Reading replacements in a minibinder against a Rieske protein

The target is a Rieske domain-containing protein from Pseudomonadota.

Target sequence: MMKVGEMSELSAEKPLRVSLGSEKILIFLVNGAPVATAARCPHAHGPLHQGELCGTVLTCPWHGWSFDLVTGECEEDPDLLLQRYDVKVDGNDILVSQVPA

Starting minibinder: GPGGPLSPAERRRLERRLAWLERVIARNRARLREKRRQLKAAAGRDPALVAKLKRQYDMVRNKLEKVYMQRFAVQQRLRAQ

In silico complex, binder last:
């Protein structure tokens, strides 16, 4: 796992945009815990950091495709998953596995 | 295939698909109700927020139209048996 950010930087209003090696990922605060996802919508590569998070469901601003951040499931296509990464919190450090979840 | 008899595995798959679609419909109908409530609260106070909420409302409505069509197609497949 590698450190990508800090818990003190997280807010419910905006995800963190951070680097995981050569990739950009997002860290959302969901029910008090960090959730790590791909930065781009798997449908058409829309910018998920500009999406609306309601409960555990994130909606992409481009075409309105929605993903449950807890399960990765897509509302529009049950066979499409939002890529997630395993996350660990160590004190104030957010650690993310470079191996997709 | 389409319109022909369903195998037991195909029927189970369509039944799971239908259950999934029903959950998506319920969630998004609740989102429409909440967006309408937010629009009423913002009306006459915050034009930028009203515009944003209207766009979000329309996106949810468009999604529901598509999901209703998918549910109808699955229901027709299940009824044809």
């Amino acid at each position: 796992m590698m450190k990508v950010g800090e818990m003190s930087e997280l807010s419910a209003e905006k995800p963190l945009r951070v680097s995981l090696g050569s990739e950009k990922i997002l860290i959302f605060l969901v029910n008090g815990a960090p959730v790590a996802t791909a930065a781009r919508c798997p449908h058409a590569h829309g910018p998920l950091h500009q999406g609306e998070l309601c409960g555990t469901v994130l909606t992409c601003p481009w075409h309105g495709w929605s993903f449950d951040l807890v399960t990765g499931e897509c509302e529009e296509d049950p066979d499409l998953l939002l890529q997630r990464y395993d996350v660990k919190v160590d004190g104030n450090d957010i650690l993310v596995s470079q191996v997709p979840a | 295939g389409p319109g022909g008899p369903l195998s037991p595995a195909e029927r189970r798959r369509l039944e799971r698909r239908l259950a999934w679609l029903e959950r998506v419909i319920a969630r998004n109908r609740a989102r429409l109700r909440e967006k309408r409530r937010q629009l009423k609260a913002a009306a006459g106070r915050d034009p930028a927020l009203v515009a944003k909420l209207k766009r979000q409302y329309d996106m949810v409505r468009n999604k529901l139209e598509k999901v209703y069509m998918q549910r109808f197609a699955v229901q027709q497949r299940l009824r044809a048996q």

The structures here are computed rather than measured, so every effect on binding is a prediction.

Could W20F+E34R+Y57M give the starting binder a tighter hold on the target?

Result: No, the predicted hold stays similar. On the binder's first helix, W20 rests against target E73, C74, E75 and P78, while the smaller F20 only grazes E73 to E75. Binder R34 brushes target C54, and position 57 makes no lasting contact either way. The starting design remains the incumbent, the best so far.

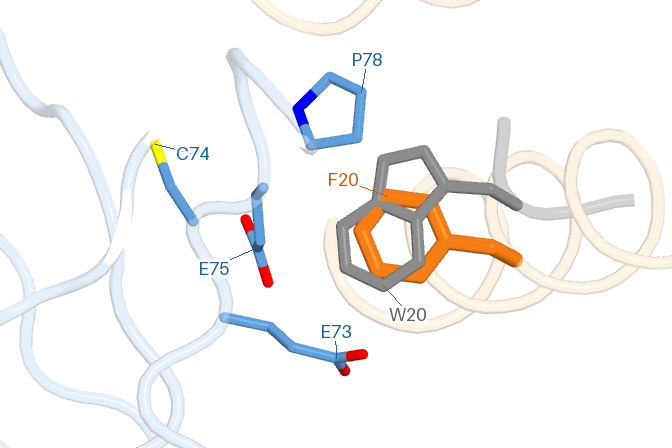
W20F beside target E73, C74, E75 and P78, with the old side chain gray, the new one orange and target residues blue. In every panel, a dashed line is a polar contact in that particular model; some don't hold up in repeat predictions, and the text doesn't count them.

How does R17Y affect the binder's recognition of the target?

Result: Predicted recognition suffers. R17, on the binder's first helix, lies against target loop residue P78, and tyrosine loses that contact. A flexible arginine may reach the proline more easily than a rigid ring can. The incumbent stays.

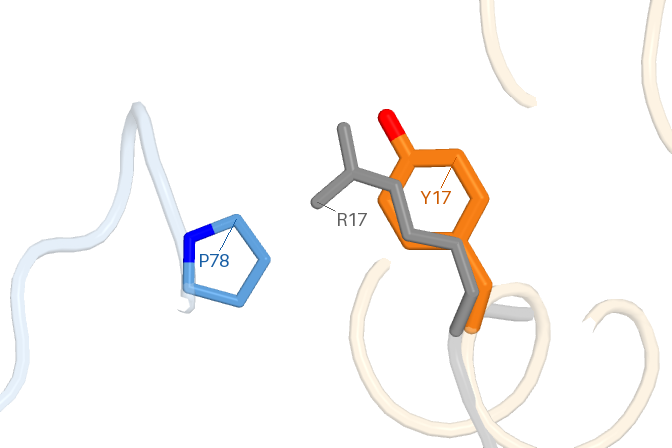
R17Y beside target P78.

Tighter or looser binding after A51R+Y57M+V60I?

Result: Tighter, by prediction. None of these positions on the binder's second helix touches the target steadily, before or after, and binder W20 loses contact with target E73. The contacts do not explain the gain, and no single replacement can take the credit. All three pass into the new incumbent.

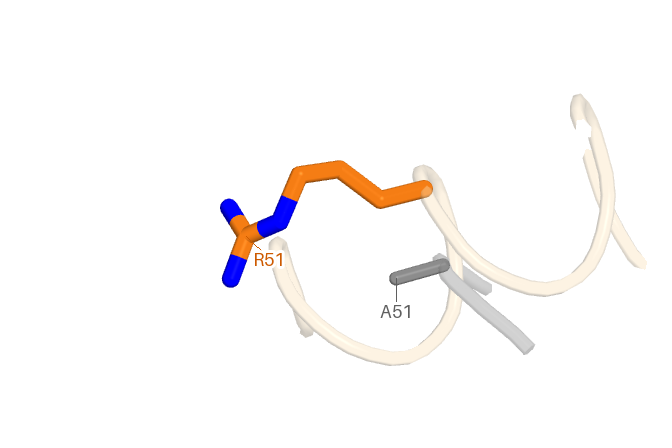
A51R, with no target residue near enough to draw.

Could M59R strengthen the binder's grip?

Result: No, the modelled grip is much looser. M59, on the binder's second helix, nestles against target H63 and G64, whereas arginine only skims target E52. Binder R31 also loses its salt bridge to E52, and binder W20 leaves target C74. This patch seems to suit an uncharged side chain, and M59 stays.

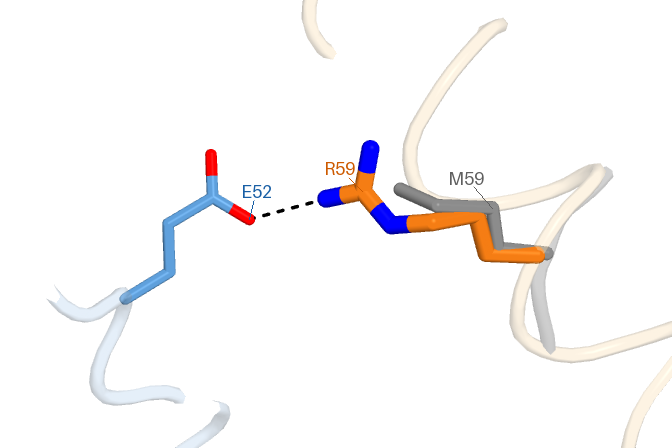
M59R near target E52, with the old binder laid onto the new pose.

What does R17I+V24I+R31K do to recognition?

Result: Predicted recognition suffers badly, and no reliable pose emerges. In the incumbent, these first-helix residues meet target P78, E75 and E52, respectively. Even the mild-looking replacements add bulk beside E75 or alter the salt-bridging group at E52, but their effects cannot be separated. None is kept.

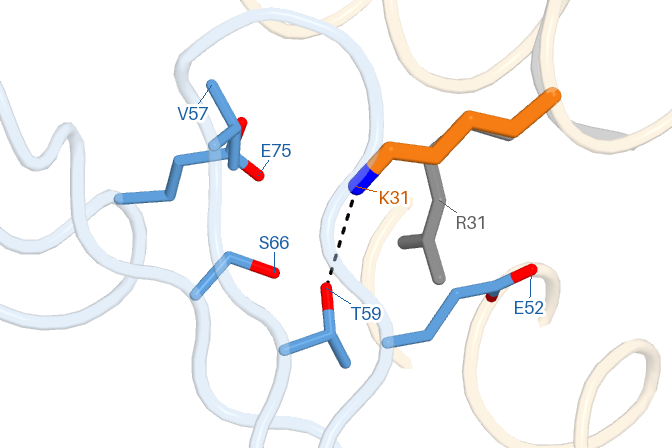
R31K among target E52, V57, T59, S66 and E75.

Tighter or looser binding after K63N?

Result: Far looser in the prediction, with no dependable pose. From the binder's second helix, K63 hydrogen-bonds to target S66 and the backbone of G64, forms salt bridges with target E75 and E76, and leans on E76. Short, neutral asparagine probably cannot sustain this network. K63 stays.

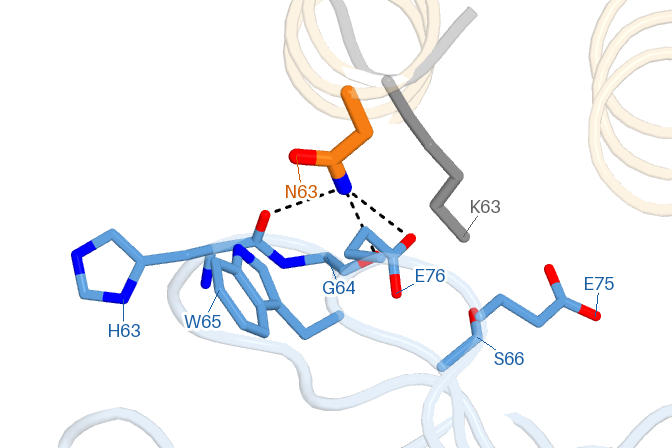
K63N near target G64, S66, E75 and E76.

Could W20F alone give the incumbent a tighter hold?

Result: Yes, the predicted hold is tighter. Binder W20 lies against target C74 and E75, while F20 settles against E73 and E75. The smaller ring may fit this loop better here. The first design containing W20F showed no gain, so its benefit appears to depend on the surrounding sequence. F20 joins the incumbent.

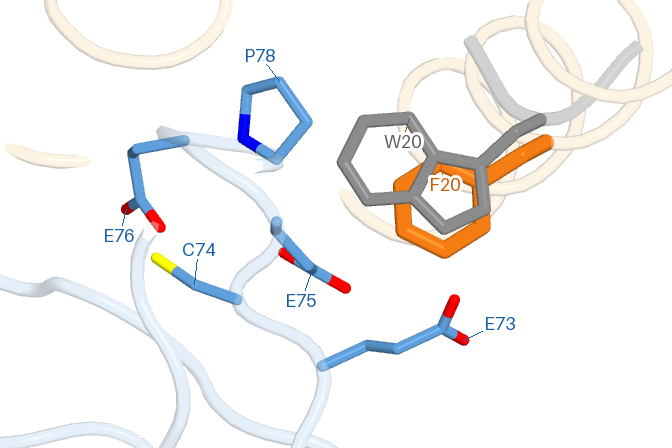
W20F beside target E73, C74, E75, E76 and P78.

How well does the binder recognise the target after R17L+R31H+K63I?

Result: Predicted recognition is much poorer, and the pose is uncertain. The binder gives up positive charge against an acidic surface, including the partners of target E52, E75 and E76. Losing K63 could be enough, judging by K63N, though this design does not isolate it. The incumbent stands.

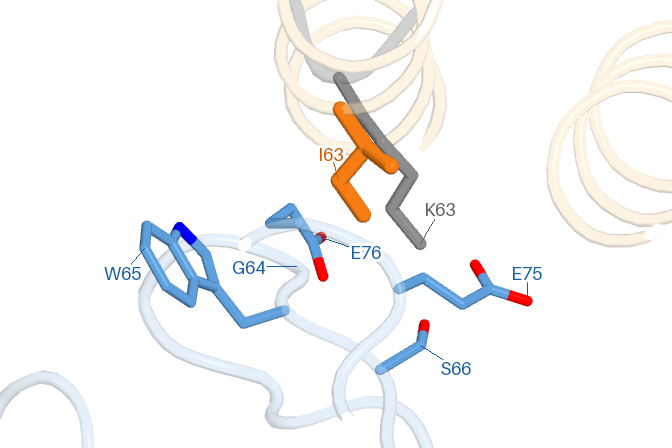
K63I near target G64, S66, E75 and E76, with the variant laid onto the earlier design's pose.

Tighter or looser binding after R55K+K63R+Q70M?

Result: Much looser, as modelled, with no trustworthy pose. Binder R55 has no lasting target contact to lose, but methionine cannot reproduce the hydrogen bond from Q70, on the second helix, to the backbone of target E76. Arginine keeps the charge at 63, yet its broad tip may not fit lysine's site. The cause is unresolved, and all three are dropped.

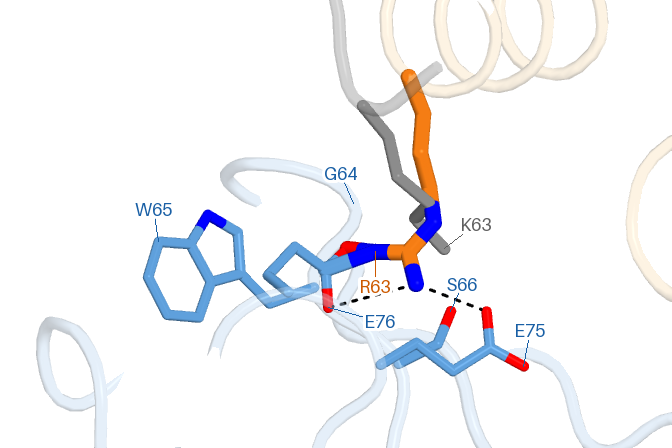
K63R near target G64, S66, E75 and E76.

Could R27H tighten the binder's hold?

Result: No, the predicted hold is far looser. R27, on the binder's first helix, lies against target V57, hydrogen-bonds to S66 and forms a salt bridge with E75. Shorter, mostly neutral histidine instead meets target E52 and C54 as the pose shifts. Binder R17 gains contacts with target C74 and E75, but binder N28, K35 and M59 lose their links to E75, E52 and G64, respectively. R27 stays.

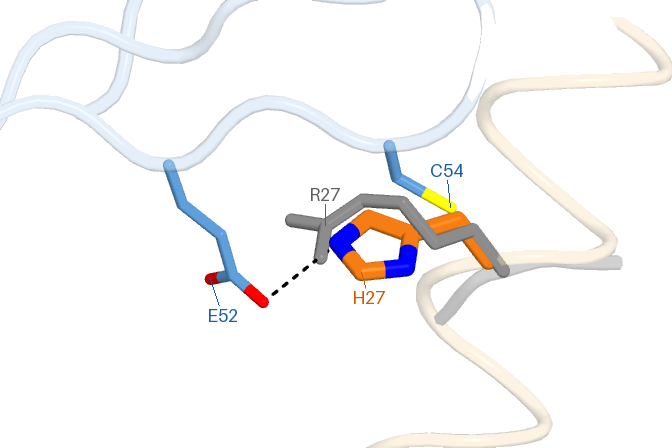
R27H near target E52 and C54, with the old binder laid onto the new pose.

What is the effect of F20H on recognition?

Result: Predicted recognition suffers. Binder H20 still touches target E75 and adds a hydrogen bond to its backbone, but leaves E73. Binder M59 also parts from target G64, and binder Q70 from E76. A nonpolar ring seems worth more here than the added bond, and F20 stays.

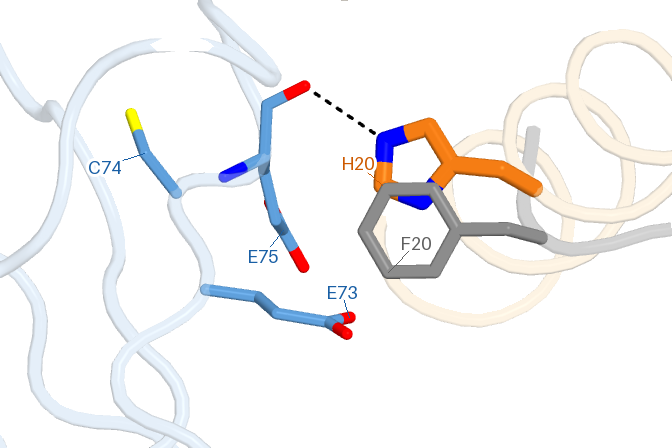
F20H beside target E73, C74 and E75.

Tighter or looser binding after K66L?

Result: Tighter, the prediction says. Both side chains rest against target E76 from the binder's second helix, so the contacts alone do not explain it. Lysine makes no salt bridge there, and leucine may cover the glutamate's carbon chain better while supporting the helix. L66 enters the incumbent.

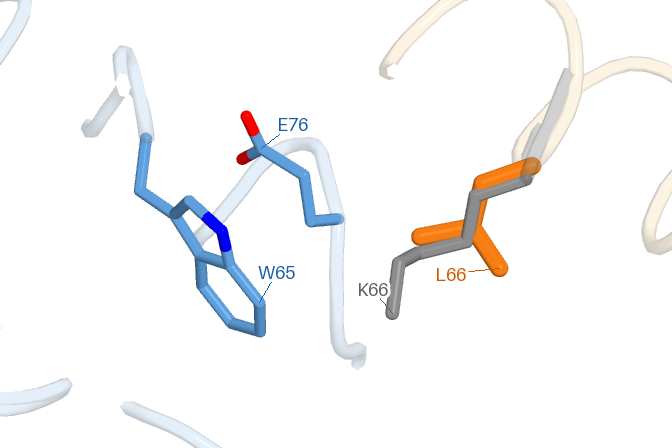
K66L beside target W65 and E76.

Could R27T give the binder a firmer grip?

Result: No, the computed grip is much weaker. Threonine keeps none of binder R27's contacts with target V57, S66 and E75. Together with R27H, this suggests that the position needs reach and positive charge. The incumbent is unchanged.

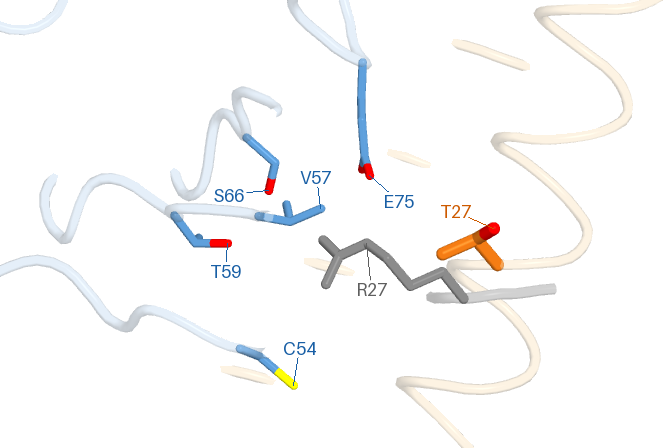
R27T near target C54, V57, T59, S66 and E75.

How does recognition respond to R17A+R27E+Q70E?

Result: It suffers greatly in the prediction. The binder adopts a different pose, and all three positions lose steady contact. The new glutamates are plausibly repelled by target E75 and E76, although their share of the loss is unknown. Nothing is carried forward.

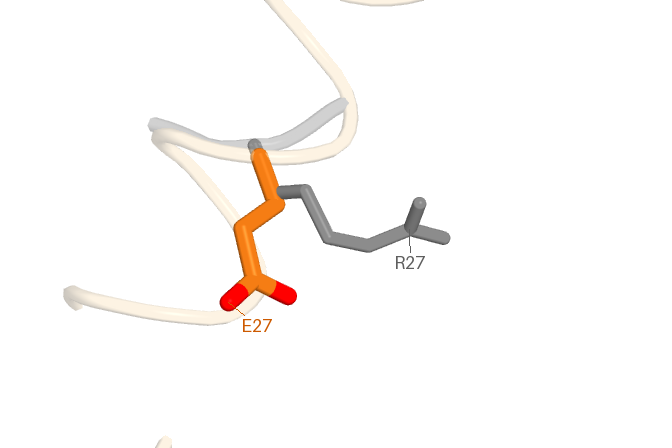
R27E, with the old binder laid onto the new pose and no target residue near enough to draw.

Tighter or looser binding after R17Q+V67W+Q70N?

Result: Far looser, by prediction. On the binder's second helix, W67 presses against target E75, which valine only grazes. However, binder Q17 and N70 lose hold of target P78 and E76, binder K63 loses its bonds to target S66 and E75, and binder M59 leaves G64. The bulky ring may disturb K63's network, but it is not tested alone. The incumbent stays.

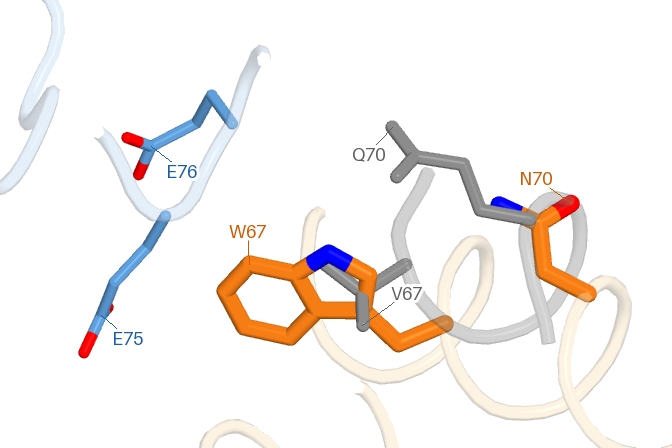
V67W and Q70N beside target E75 and E76.

Could N28Q+M59V+Q70G tighten the hold?

Result: No, the predicted hold is far looser, and no credible pose is found. The replacements lengthen binder N28, which hydrogen-bonds to target E75, shorten the side chain facing target H63 and G64, and remove the one bonding to the backbone of E76. Any of these could contribute, and none is kept.

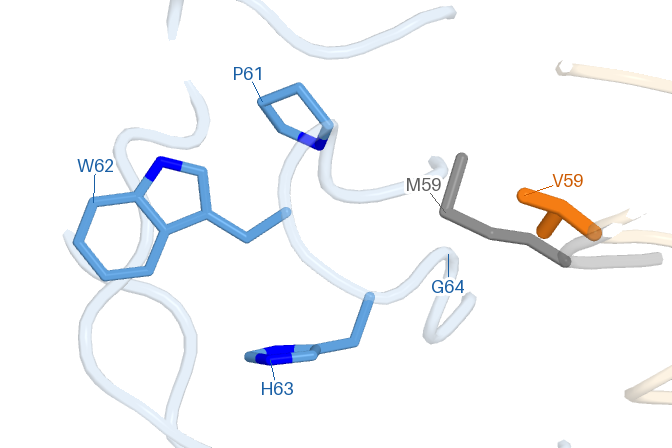
M59V near target P61, W62, H63 and G64.

The best design overall carries W20F+A51R+Y57M+V60I+K66L. It is predicted to bind far better than the starting design, with a confidently modelled interface.

Final minibinder: GPGGPLSPAERRRLERRLAFLERVIARNRARLREKRRQLKAAAGRDPALVRKLKRQMDMIRNKLELVYMQRFAVQQRLRAQ

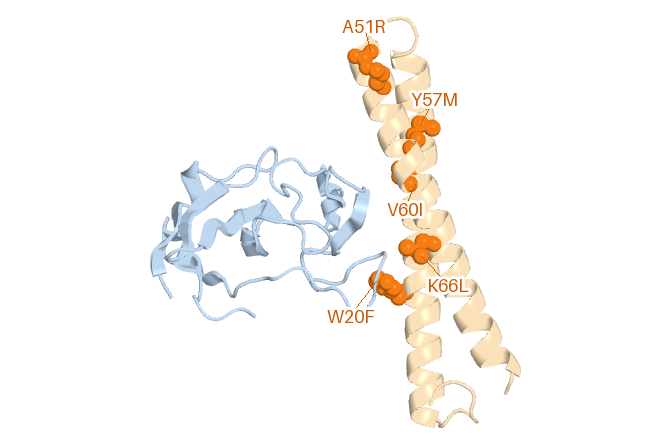
The final complex, with the target pale blue, the binder pale orange and side chains that differ from the start as orange spheres.

The predictions favor long, positive binder side chains, R27 and K63, converging on target S66 and E75, with K63 also reaching G64 and E76. Around them, the favored binder has arginine at 17 against target P78, phenylalanine at 20 against E73 and E75, methionine at 59 against H63 and G64, and leucine at 66 against E76. It also retains R31 and K35 for salt bridges to target E52, V24 and N28 at E75, and Q70 at the backbone of E76, though none of these is tested alone.

The predictions discourage shortening or neutralising binder positions 27 and 63, and placing tyrosine at 17, histidine at 20 or arginine at 59. Less certainly, they warn against acidic or very bulky side chains near target E75 and E76. Although this surface is acidic, they favor positive charge mainly where it can pair with a glutamate, and uncharged packing at binder positions 20, 59 and 66.